# Nanobody substitutions against a Methylobacterium DUF4174 protein

The target is a DUF4174 domain-containing protein from Methylobacterium.

Target sequence: MARGWRMVGAMLAGVTAAQAAENPLARDRWSSRVLVISAPEPGDPRVVAQRAELDRARAGATERDLVIREAFGDTAEARRLRAALGLPADGFRVVLVGKDGEAKRTGTAPIPADALFETIDAMPMRRGERGR

Starting nanobody sequence: EVQLLESGGGEVQPGGSLRLSCAASGFTFSDYFFSWYRQAPGKQREWVSTISPEGTTAYAESVKGRFTISRDNAKNTLYLQMSSLRAEDTAVYYCAKYDFDPSGNELGLRTYWGQGTLVTVKP

Backbone model:
Amino acid sequence: MARGWRMVGAMLAGVTAAQAAENPLARDRWSSRVLVISAPEPGDPRVVAQRAELDRARAGATERDLVIREAFGDTAEARRLRAALGLPADGFRVVLVGKDGEAKRTGTAPIPADALFETIDAMPMRRGERGR
Amino acid sequence: EVQLLESGGGEVQPGGSLRLSCAASGFTFSDYFFSWYRQAPGKQREWVSTISPEGTTAYAESVKGRFTISRDNAKNTLYLQMSSLRAEDTAVYYCAKYDFDPSGNELGLRTYWGQGTLVTVKP
């Protein structure tokens, strides 16, 4: 009895853990839009500029369920985020990911908050949210 | 030649204040982003704050509300005003200058470092 459930439990837990480790954005799917900011280090001027844009527009970001995920340096989490989106480790990239988990807009420079919101507001799912 | 020289470090009681300076030369100071970083014994270097040429600032969560970065373009000097200091703020503090071209397609960001100034907050 104990042996059977342990084998089944280990298989289910292992698959779930492996899936989460390979795609760190799976947890955001269908609940949040994600701005992924990737750079060699957090002090990168482009990272600072991008964060300042979103901080200035915090209410608008919250209304759109937009959260930030960051990939800095060479941590395991940073490598997984970059791999999920095909991002380089040695440069600045910013990616807007929709609630469907798909990249909608990629930048090599900071994206102004208004431009991010225009992109989000044009999405069919966003129009459904506002129509409710 | 890019030169960055930090000063103003020292020993201070918890709750105290210090002002760090970074004197810069060898480039047009007003054109560049600057940061403060710190490194505690046995730890990796940690970002503290960044200021843009236009004066836009950003702070690490651990120092927000206690530290203020500023610049004086006429004196080619970067500052870090530290207040409400805590034991965990004990570190060597470094100023950093970024060689950044916002119009370029460059992937790498070149960073120049000062020699550091030691801040010790007594336990």
């Amino acid at each position: 009895m104990a042996r059977g459930w342990r084998m089944v439990g280990a298989m289910l837990a292992g698959v779930t853990a492996a899936q989460a480790a390979e795609n760190p954005l799976a947890r955001d799917r269908w609940s949040s839009r994600v701005l992924v900011i990737s750079a060699p280090e957090p002090g990168d001027p482009r990272v600072v500029a991008q964060r300042a844009e979103l901080d200035r527009a915090r209410a608008g970001a919250t209304e759109r369920d937009l959260v930030i995920r960051e990939a800095f340096g060479d941590t395991a989490e940073a490598r997984r985020l970059r791999a999920a989106l095909g991002l380089p480790a040695d440069g600045f990239r910013v990616v807007l990911v929709g609630k469907d988990g798909e990249a909608k807009r990629t930048g090599t420079a900071p994206i102004p908050a208004d431009a991010l919101f225009e992109t989000i507001d044009a999405m069919p799912m966003r129009r459904g949210e506002r129509g409710r | 030649e890019v030169q960055l020289l930090e000063s103003g470090g020292g020993e201070v009681q918890p709750g105290g204040s210090l002002r760090l300076s970074c004197a810069a030369s060898g480039f047009t100071f007003s054109d560049y982003f600057f940061s403060w970083y710190r490194q505690a014994p046995g730890k990796q270097r940690e970002w503290v704050s960044t200021i843009s040429p236009e004066g836009t600032t950003a702070y690490a969560e651990s120092v927000k509300g206690r530290f203020t970065i500023s610049r004086d373009n006429a004196k080619n000097t970067l500052y870090l005003q530290m207040s409400s200091l805590r034991a965990e703020d004990t570190a060597v503090y470094y100023c950093a200058k970024y060689d950044f071209d916002p119009s370029g397609n460059e992937l790498g960001l070149r960073t120049y470092w000062g020699q550091g100034t030691l801040v010790t907050v007594k336990p």

Every structure and binding effect described here is predicted by computation rather than measured.

## Candidate 1

Q: In the binder, CDR2's Thr50 rests against target Val48, and CDR3's Phe100 against target Pro45 and Arg46. What follows from changing Thr50 to Ile and Phe100 to Leu?

A: Computed binding goes down, so the starting design remains the incumbent. No reliable pose emerges, and the two substitutions' effects cannot be separated.

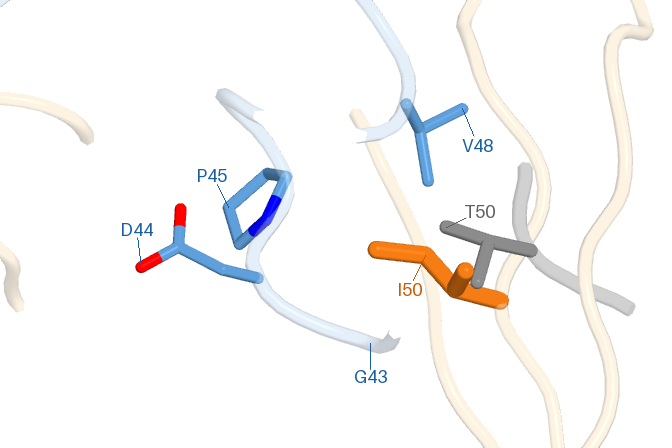
Thr50 to Ile is shown with the old side chain gray, the new one orange, and target Gly43, Asp44, Pro45 and Val48 blue. Dashes in these pictures mark polar contacts in a single prediction; some don't hold up in repeat predictions, and the text doesn't count them.

## Candidate 2

Q: Binder Thr50 and Ala58, both in CDR2, contact Val48 on a target helix. How do Thr50 to Phe and Ala58 to Met fare?

A: The pair sends computed binding down. The binder cannot be placed with confidence, possibly because two larger side chains crowd Val48.

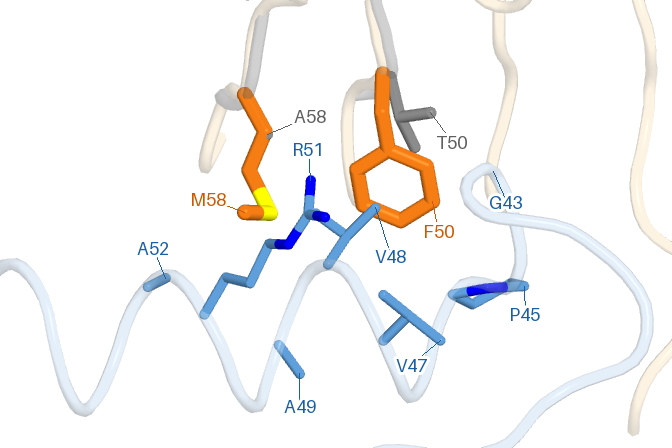
Thr50 to Phe and Ala58 to Met are laid onto the incumbent's pose near target Pro45, Val48 and Ala52.

## Candidate 3

Q: In the binder's CDR2, Thr50 meets target Val48 while Thr56 grazes target Ala52. What about Thr50 to Asp with Thr56 to Pro?

A: Computed binding drops, and the pose is uncertain. A charge beside hydrophobic Val48 may be costly, or proline may distort the loop.

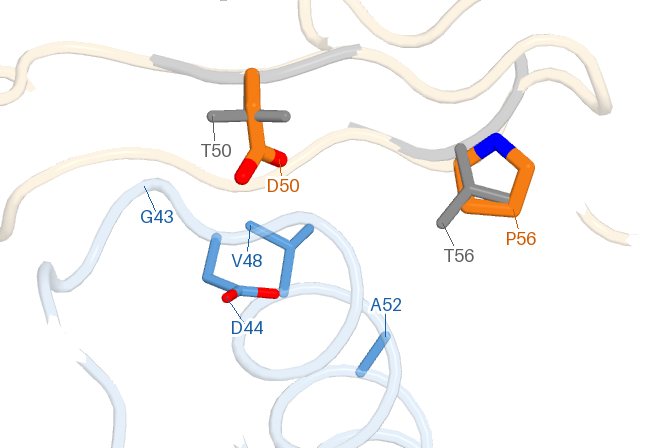
Thr50 to Asp and Thr56 to Pro are overlaid on the incumbent's pose beside target Val48 and Ala52.

## Candidate 4

Q: The binder's CDR3 sets Tyr98 against target Pro45. What does Tyr98 to Thr do alone?

A: It lowers computed binding, leaving no dependable pose. Aromatic rings stack well on proline, and threonine is probably too short to replace that surface.

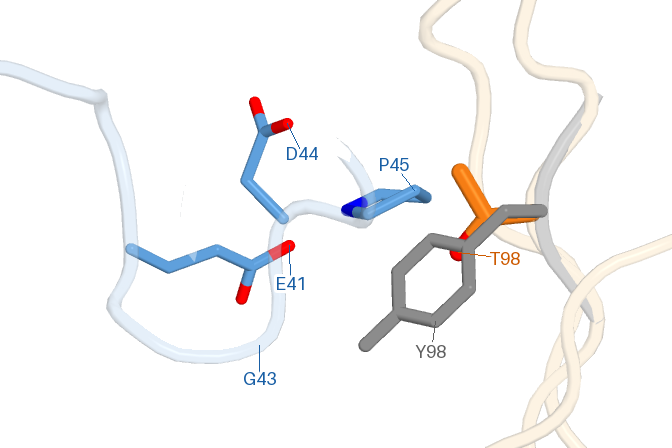
Tyr98 to Thr is placed on the incumbent's pose near target Glu41, Gly43, Asp44 and Pro45.

## Candidate 5

Q: Binder Phe33, in CDR1, also lies against target Pro45. What is the effect of Phe33 to Pro?

A: Computed binding falls. The complex has no confident arrangement, perhaps because proline has little reach and restricts the backbone.

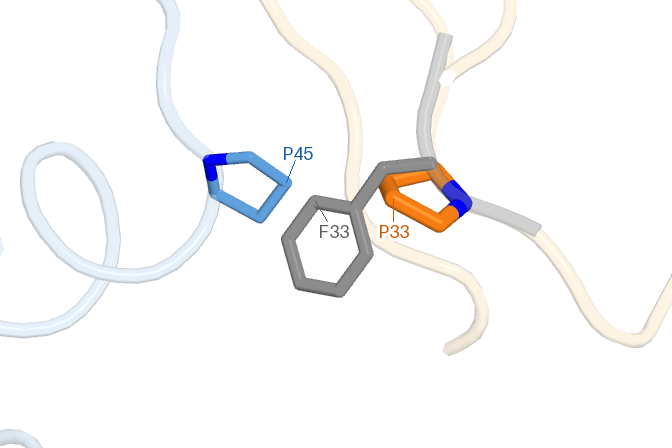
Phe33 to Pro is superimposed on the incumbent's pose beside target Pro45.

## Candidate 6

Q: Ser35 in the binder's CDR1 only brushes target Gly43. How does Ser35 to Leu compare?

A: With leucine, computed binding goes down. No trustworthy pose shows why, though there may be too little room beside this target loop.

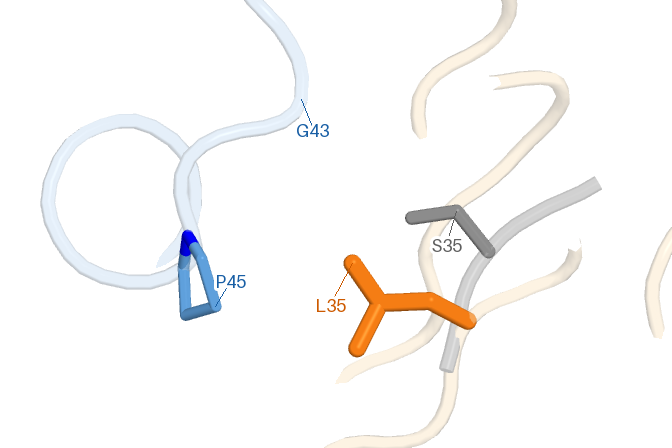
Ser35 to Leu appears with target Gly43 and Pro45.

## Candidate 7

Q: Binder Thr50 contacts target Val48, and CDR3's Gly108 skims target Asp90. What comes of Thr50 to Asn plus Gly108 to Glu?

A: Computed binding stays about level, and the starting design is still the incumbent. In a different pose, Asn50 lightly touches target Gly43 and Val48, while Glu108 has no consistent partner. Threonine thus seems replaceable, at least in this pairing.

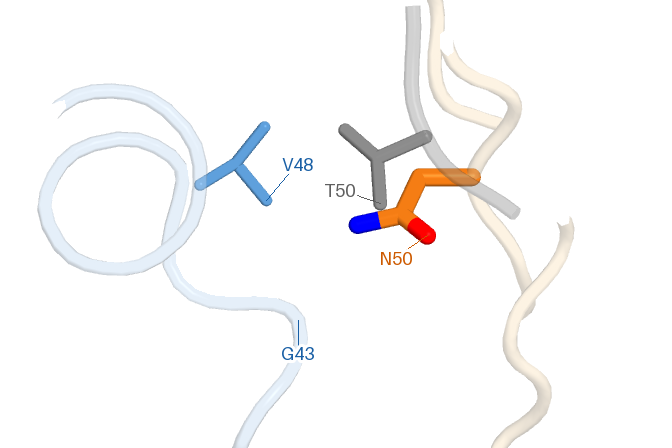
Thr50 to Asn is drawn beside target Gly43 and Val48.

## Candidate 8

Q: Binder Phe33 leans on target Pro45, and CDR3's Thr111 just reaches target Glu41. What happens with Phe33 to Pro and Thr111 to Val?

A: Down goes computed binding, with no reliable pose. Proline alone does the same in candidate 5, so the valine evidently fails to rescue it.

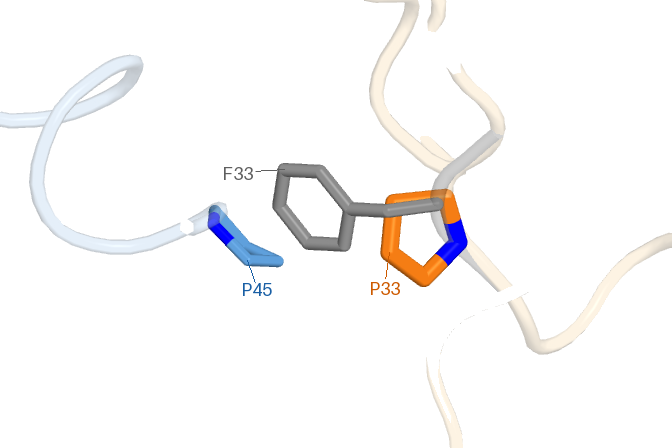
Phe33 to Pro is laid onto the incumbent's pose next to target Pro45.

## Candidate 9

Q: Binder Phe33 has target Pro45 as its packing partner. What does Phe33 to Leu bring?

A: Computed binding goes up, and this candidate becomes the incumbent. The pose shifts, and Leu33 meets both Pro45 and Val48 of the target. Binder Thr56 now settles against target Ala52, while binder Leu109 loses target Asp44. A smaller hydrophobic side chain may let the binder seat differently along the helix.

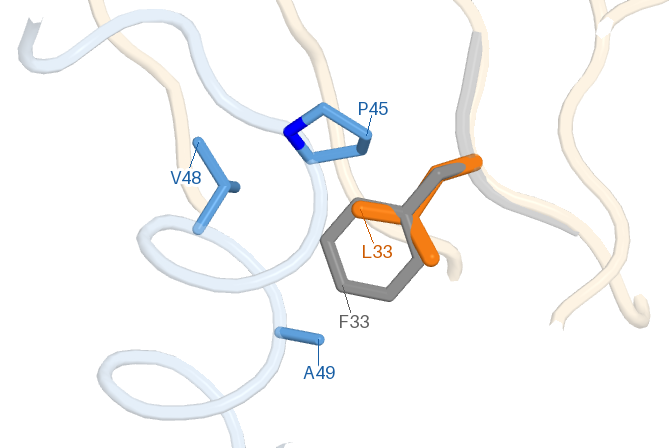
Phe33 to Leu is shown near target Pro45, Val48 and Ala49, with the old binder laid onto the new pose.

## Candidate 10

Q: Binder Leu33 contacts target Pro45 and Val48, Thr56 contacts target Ala52, and CDR3's Gly104 grazes target Thr108 and Ala109. How do Leu33 to Phe, Thr56 to Asp and Gly104 to Ser fare?

A: Together they raise computed binding, and all three carry forward. Phe33 holds both of leucine's contacts, and Ser104 brushes target Ala109. Asp56 keeps Ala52 and forms a salt bridge with target Arg56. That charge pairing is a plausible contributor, though it is not tested alone.

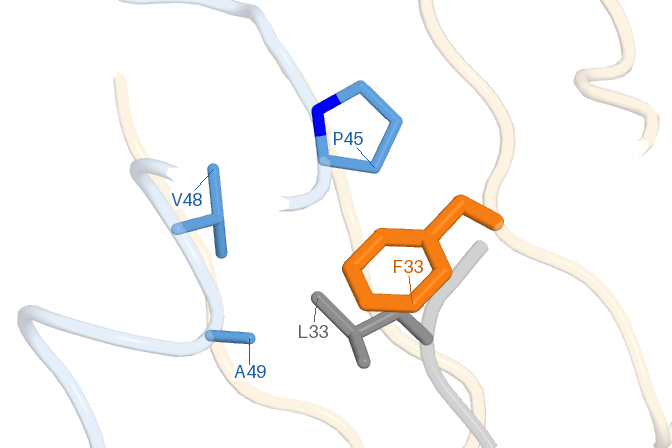
Leu33 to Phe appears beside target Pro45, Val48 and Ala49.

## Candidate 11

Q: The binder's Ser52, in CDR2, has no stable contact, while CDR3's Leu109 lies against target Pro45 and Arg46. What about Ser52 to Thr and Leu109 to Thr?

A: Computed binding declines. Thr52 grazes target Val48, and Thr109 loses steady contact. As the pose shifts, binder Phe33 trades target Val48 for Ala49, and binder Ala58 picks up Val48. Losing leucine's nonpolar surface may be the cost, but either substitution could matter.

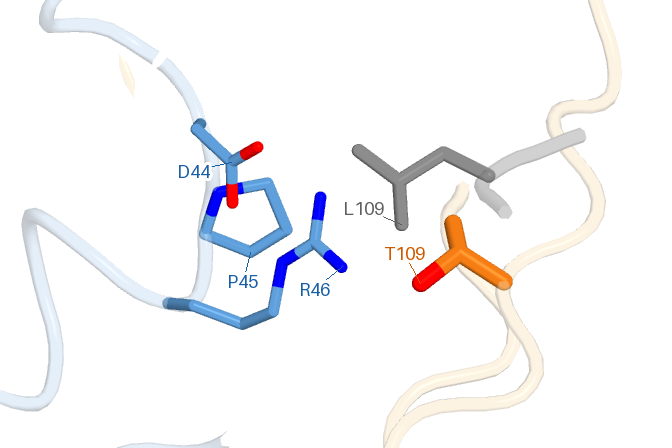
Leu109 to Thr is drawn with target Asp44, Pro45 and Arg46.

## Candidate 12

Q: Binder Asp31, in CDR1, has no steady partner, Asp56 engages target Ala52 and Arg56, and Leu109 touches target Pro45 and Arg46. What follows from Asp31 to Ser, Asp56 to Ile and Leu109 to Ile?

A: The trio takes computed binding down. Ser31 stays unengaged, and both isoleucines preserve the packing, but uncharged Ile56 cannot pair with Arg56. The missing salt bridge is the likeliest explanation, although not an isolated one.

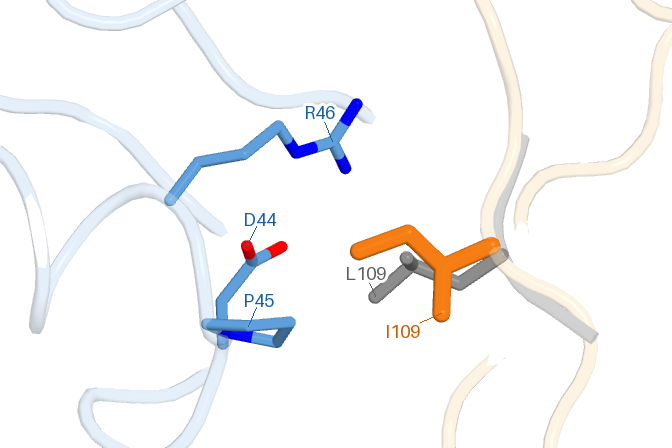
Leu109 to Ile is shown beside target Asp44, Pro45 and Arg46.

## Candidate 13

Q: Binder Phe33 covers target Pro45 and Val48, and Phe100 covers target Pro45 and Arg46. What do Phe33 to Trp and Phe100 to Pro do?

A: Computed binding goes down. In a shifted pose, Trp33 adds target Ala49, binder Ala58 meets Val48, and binder Glu106 forms a salt bridge with target Arg93. Pro100 makes no lasting contact, so losing that aromatic ring may outweigh the gains, though tryptophan's bulk could also hurt.

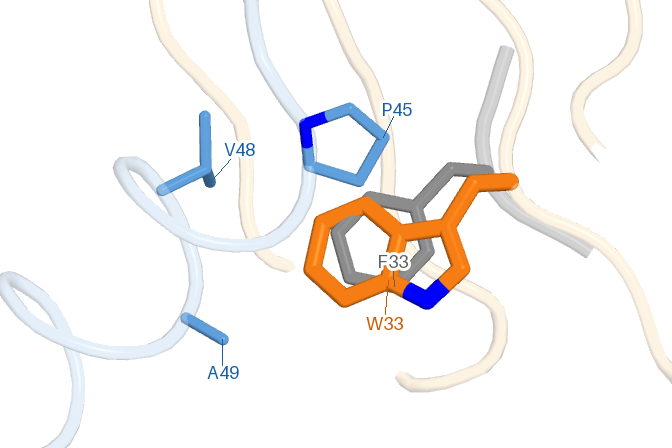
Phe33 to Trp appears with target Pro45, Val48 and Ala49.

## Candidate 14

Q: Binder Asp56 engages target Ala52 and Arg56, while Phe100 rests on target Pro45 and Arg46. How do Asp56 to Glu and Phe100 to Val compare?

A: They lower computed binding. Glu56 retains both the packing and the salt bridge, and binder Leu109 gains target Asp44, but Val100 has no steady contact. This suggests that position 100 needs phenylalanine's reach, without ruling out a cost from glutamate.

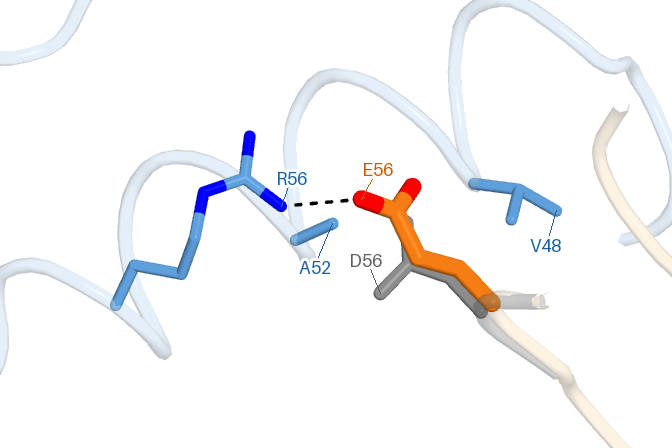
Asp56 to Glu is drawn near target Val48, Ala52 and Arg56.

## Candidate 15

Q: Binder Phe33 contacts target Pro45 and Val48, Ala58 brushes that valine, and Leu109 contacts target Pro45 and Arg46. What results from Phe33 to Trp, Ala58 to Ile and Leu109 to Gln?

A: Computed binding goes down sharply. Trp33 adds target Ala49 and Ile58 presses on Val48, while polar Gln109 disengages. Crowding along the helix, lost leucine packing, or both could be responsible.

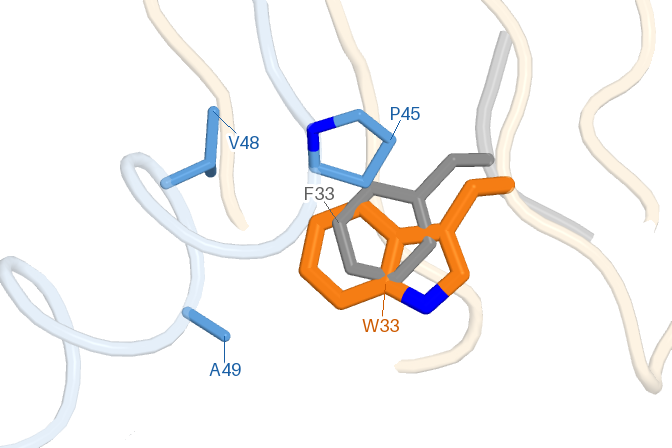
Phe33 to Trp is shown against target Pro45, Val48 and Ala49.

## Candidate 16

Q: In the binder's CDR3, Leu107 skims target Arg93, and Leu109 sits on target Pro45 and Arg46. What about Leu107 to Val with Leu109 to Met?

A: Computed binding is essentially unchanged, so candidate 10 remains the incumbent. Val107 grazes Arg46, and Met109 keeps only Pro45. Methionine's long, nonpolar chain may be an adequate stand-in for leucine.

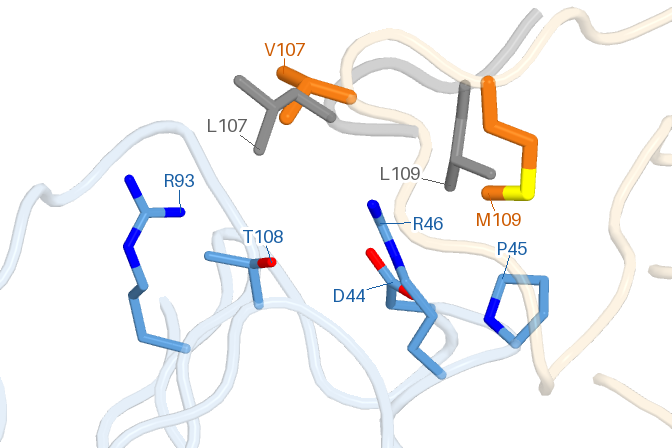
Leu109 to Met and Leu107 to Val appear with target Pro45, Arg46, Arg93 and Thr108.

## Candidate 17

Q: Also in CDR3, binder Ser104 lightly touches target Ala109, and binder Arg110 has no stable contact. What comes of Ser104 to Gly and Arg110 to Ile?

A: Computed binding rises, making this the incumbent. Neither new residue touches the target steadily, so their own contacts do not explain the result. Elsewhere, binder Phe33 adds target Ala49, and binder Glu106 gains a salt bridge to target Arg93 and packing against target Thr108. The substitutions may act indirectly by reshaping CDR3.

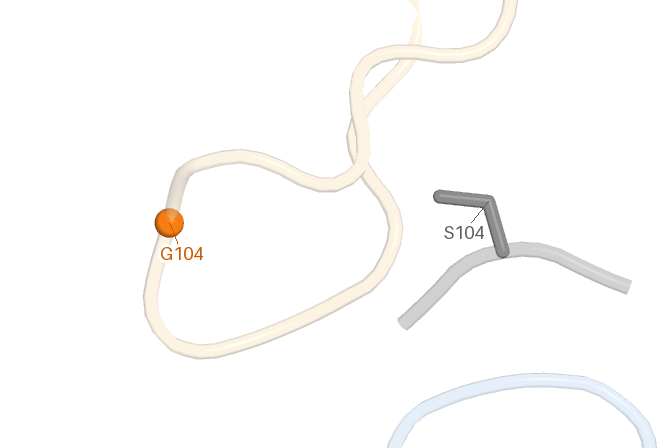
Ser104 to Gly is shown with the old binder laid onto the new pose and no target residue near enough to draw.

## What the target favors

Candidate 17 is the best overall, with computed binding far above the start's. Because positions 33 and 104 return to their original residues, its only net substitutions are Thr56 to Asp and Arg110 to Ile.

Final sequence: EVQLLESGGGEVQPGGSLRLSCAASGFTFSDYFFSWYRQAPGKQREWVSTISPEGDTAYAESVKGRFTISRDNAKNTLYLQMSSLRAEDTAVYYCAKYDFDPSGNELGLITYWGQGTLVTVKP

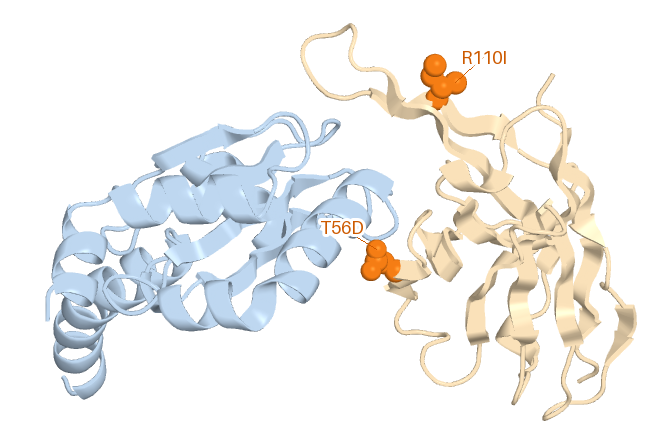
The final complex shows the target in pale blue and the binder in pale orange, with Thr56 to Asp and Arg110 to Ile as orange spheres.

The predictions favor a hydrophobic cluster around target Pro45, built from binder Phe33, Tyr98, Phe100 and Leu109. Aromatic rings appear to suit positions 98 and 100, phenylalanine or leucine position 33, and leucine or perhaps methionine position 109.

Along the adjoining target loop, the binder's framework Tyr37 hydrogen-bonds to Glu41, and its Trp47 lies against Pro42 and Gly43. Small, polar binder Thr50 hydrogen-bonds to the Gly43 backbone while touching target Val48. Acidic side chains at binder positions 56 and 106 complement target Arg56 and Arg93. Binder Leu107 contacts target Arg46 and Ala109, and its backbone hydrogen-bonds to target Arg46 and Thr108.

The predictions disfavor proline at binder position 33, leucine at 35 and threonine at 98. Less certainly, since these changes come in combinations, they argue against tryptophan at 33, bulk at 50 or 58, losing the charge at 56, shrinking 100 and making 109 polar.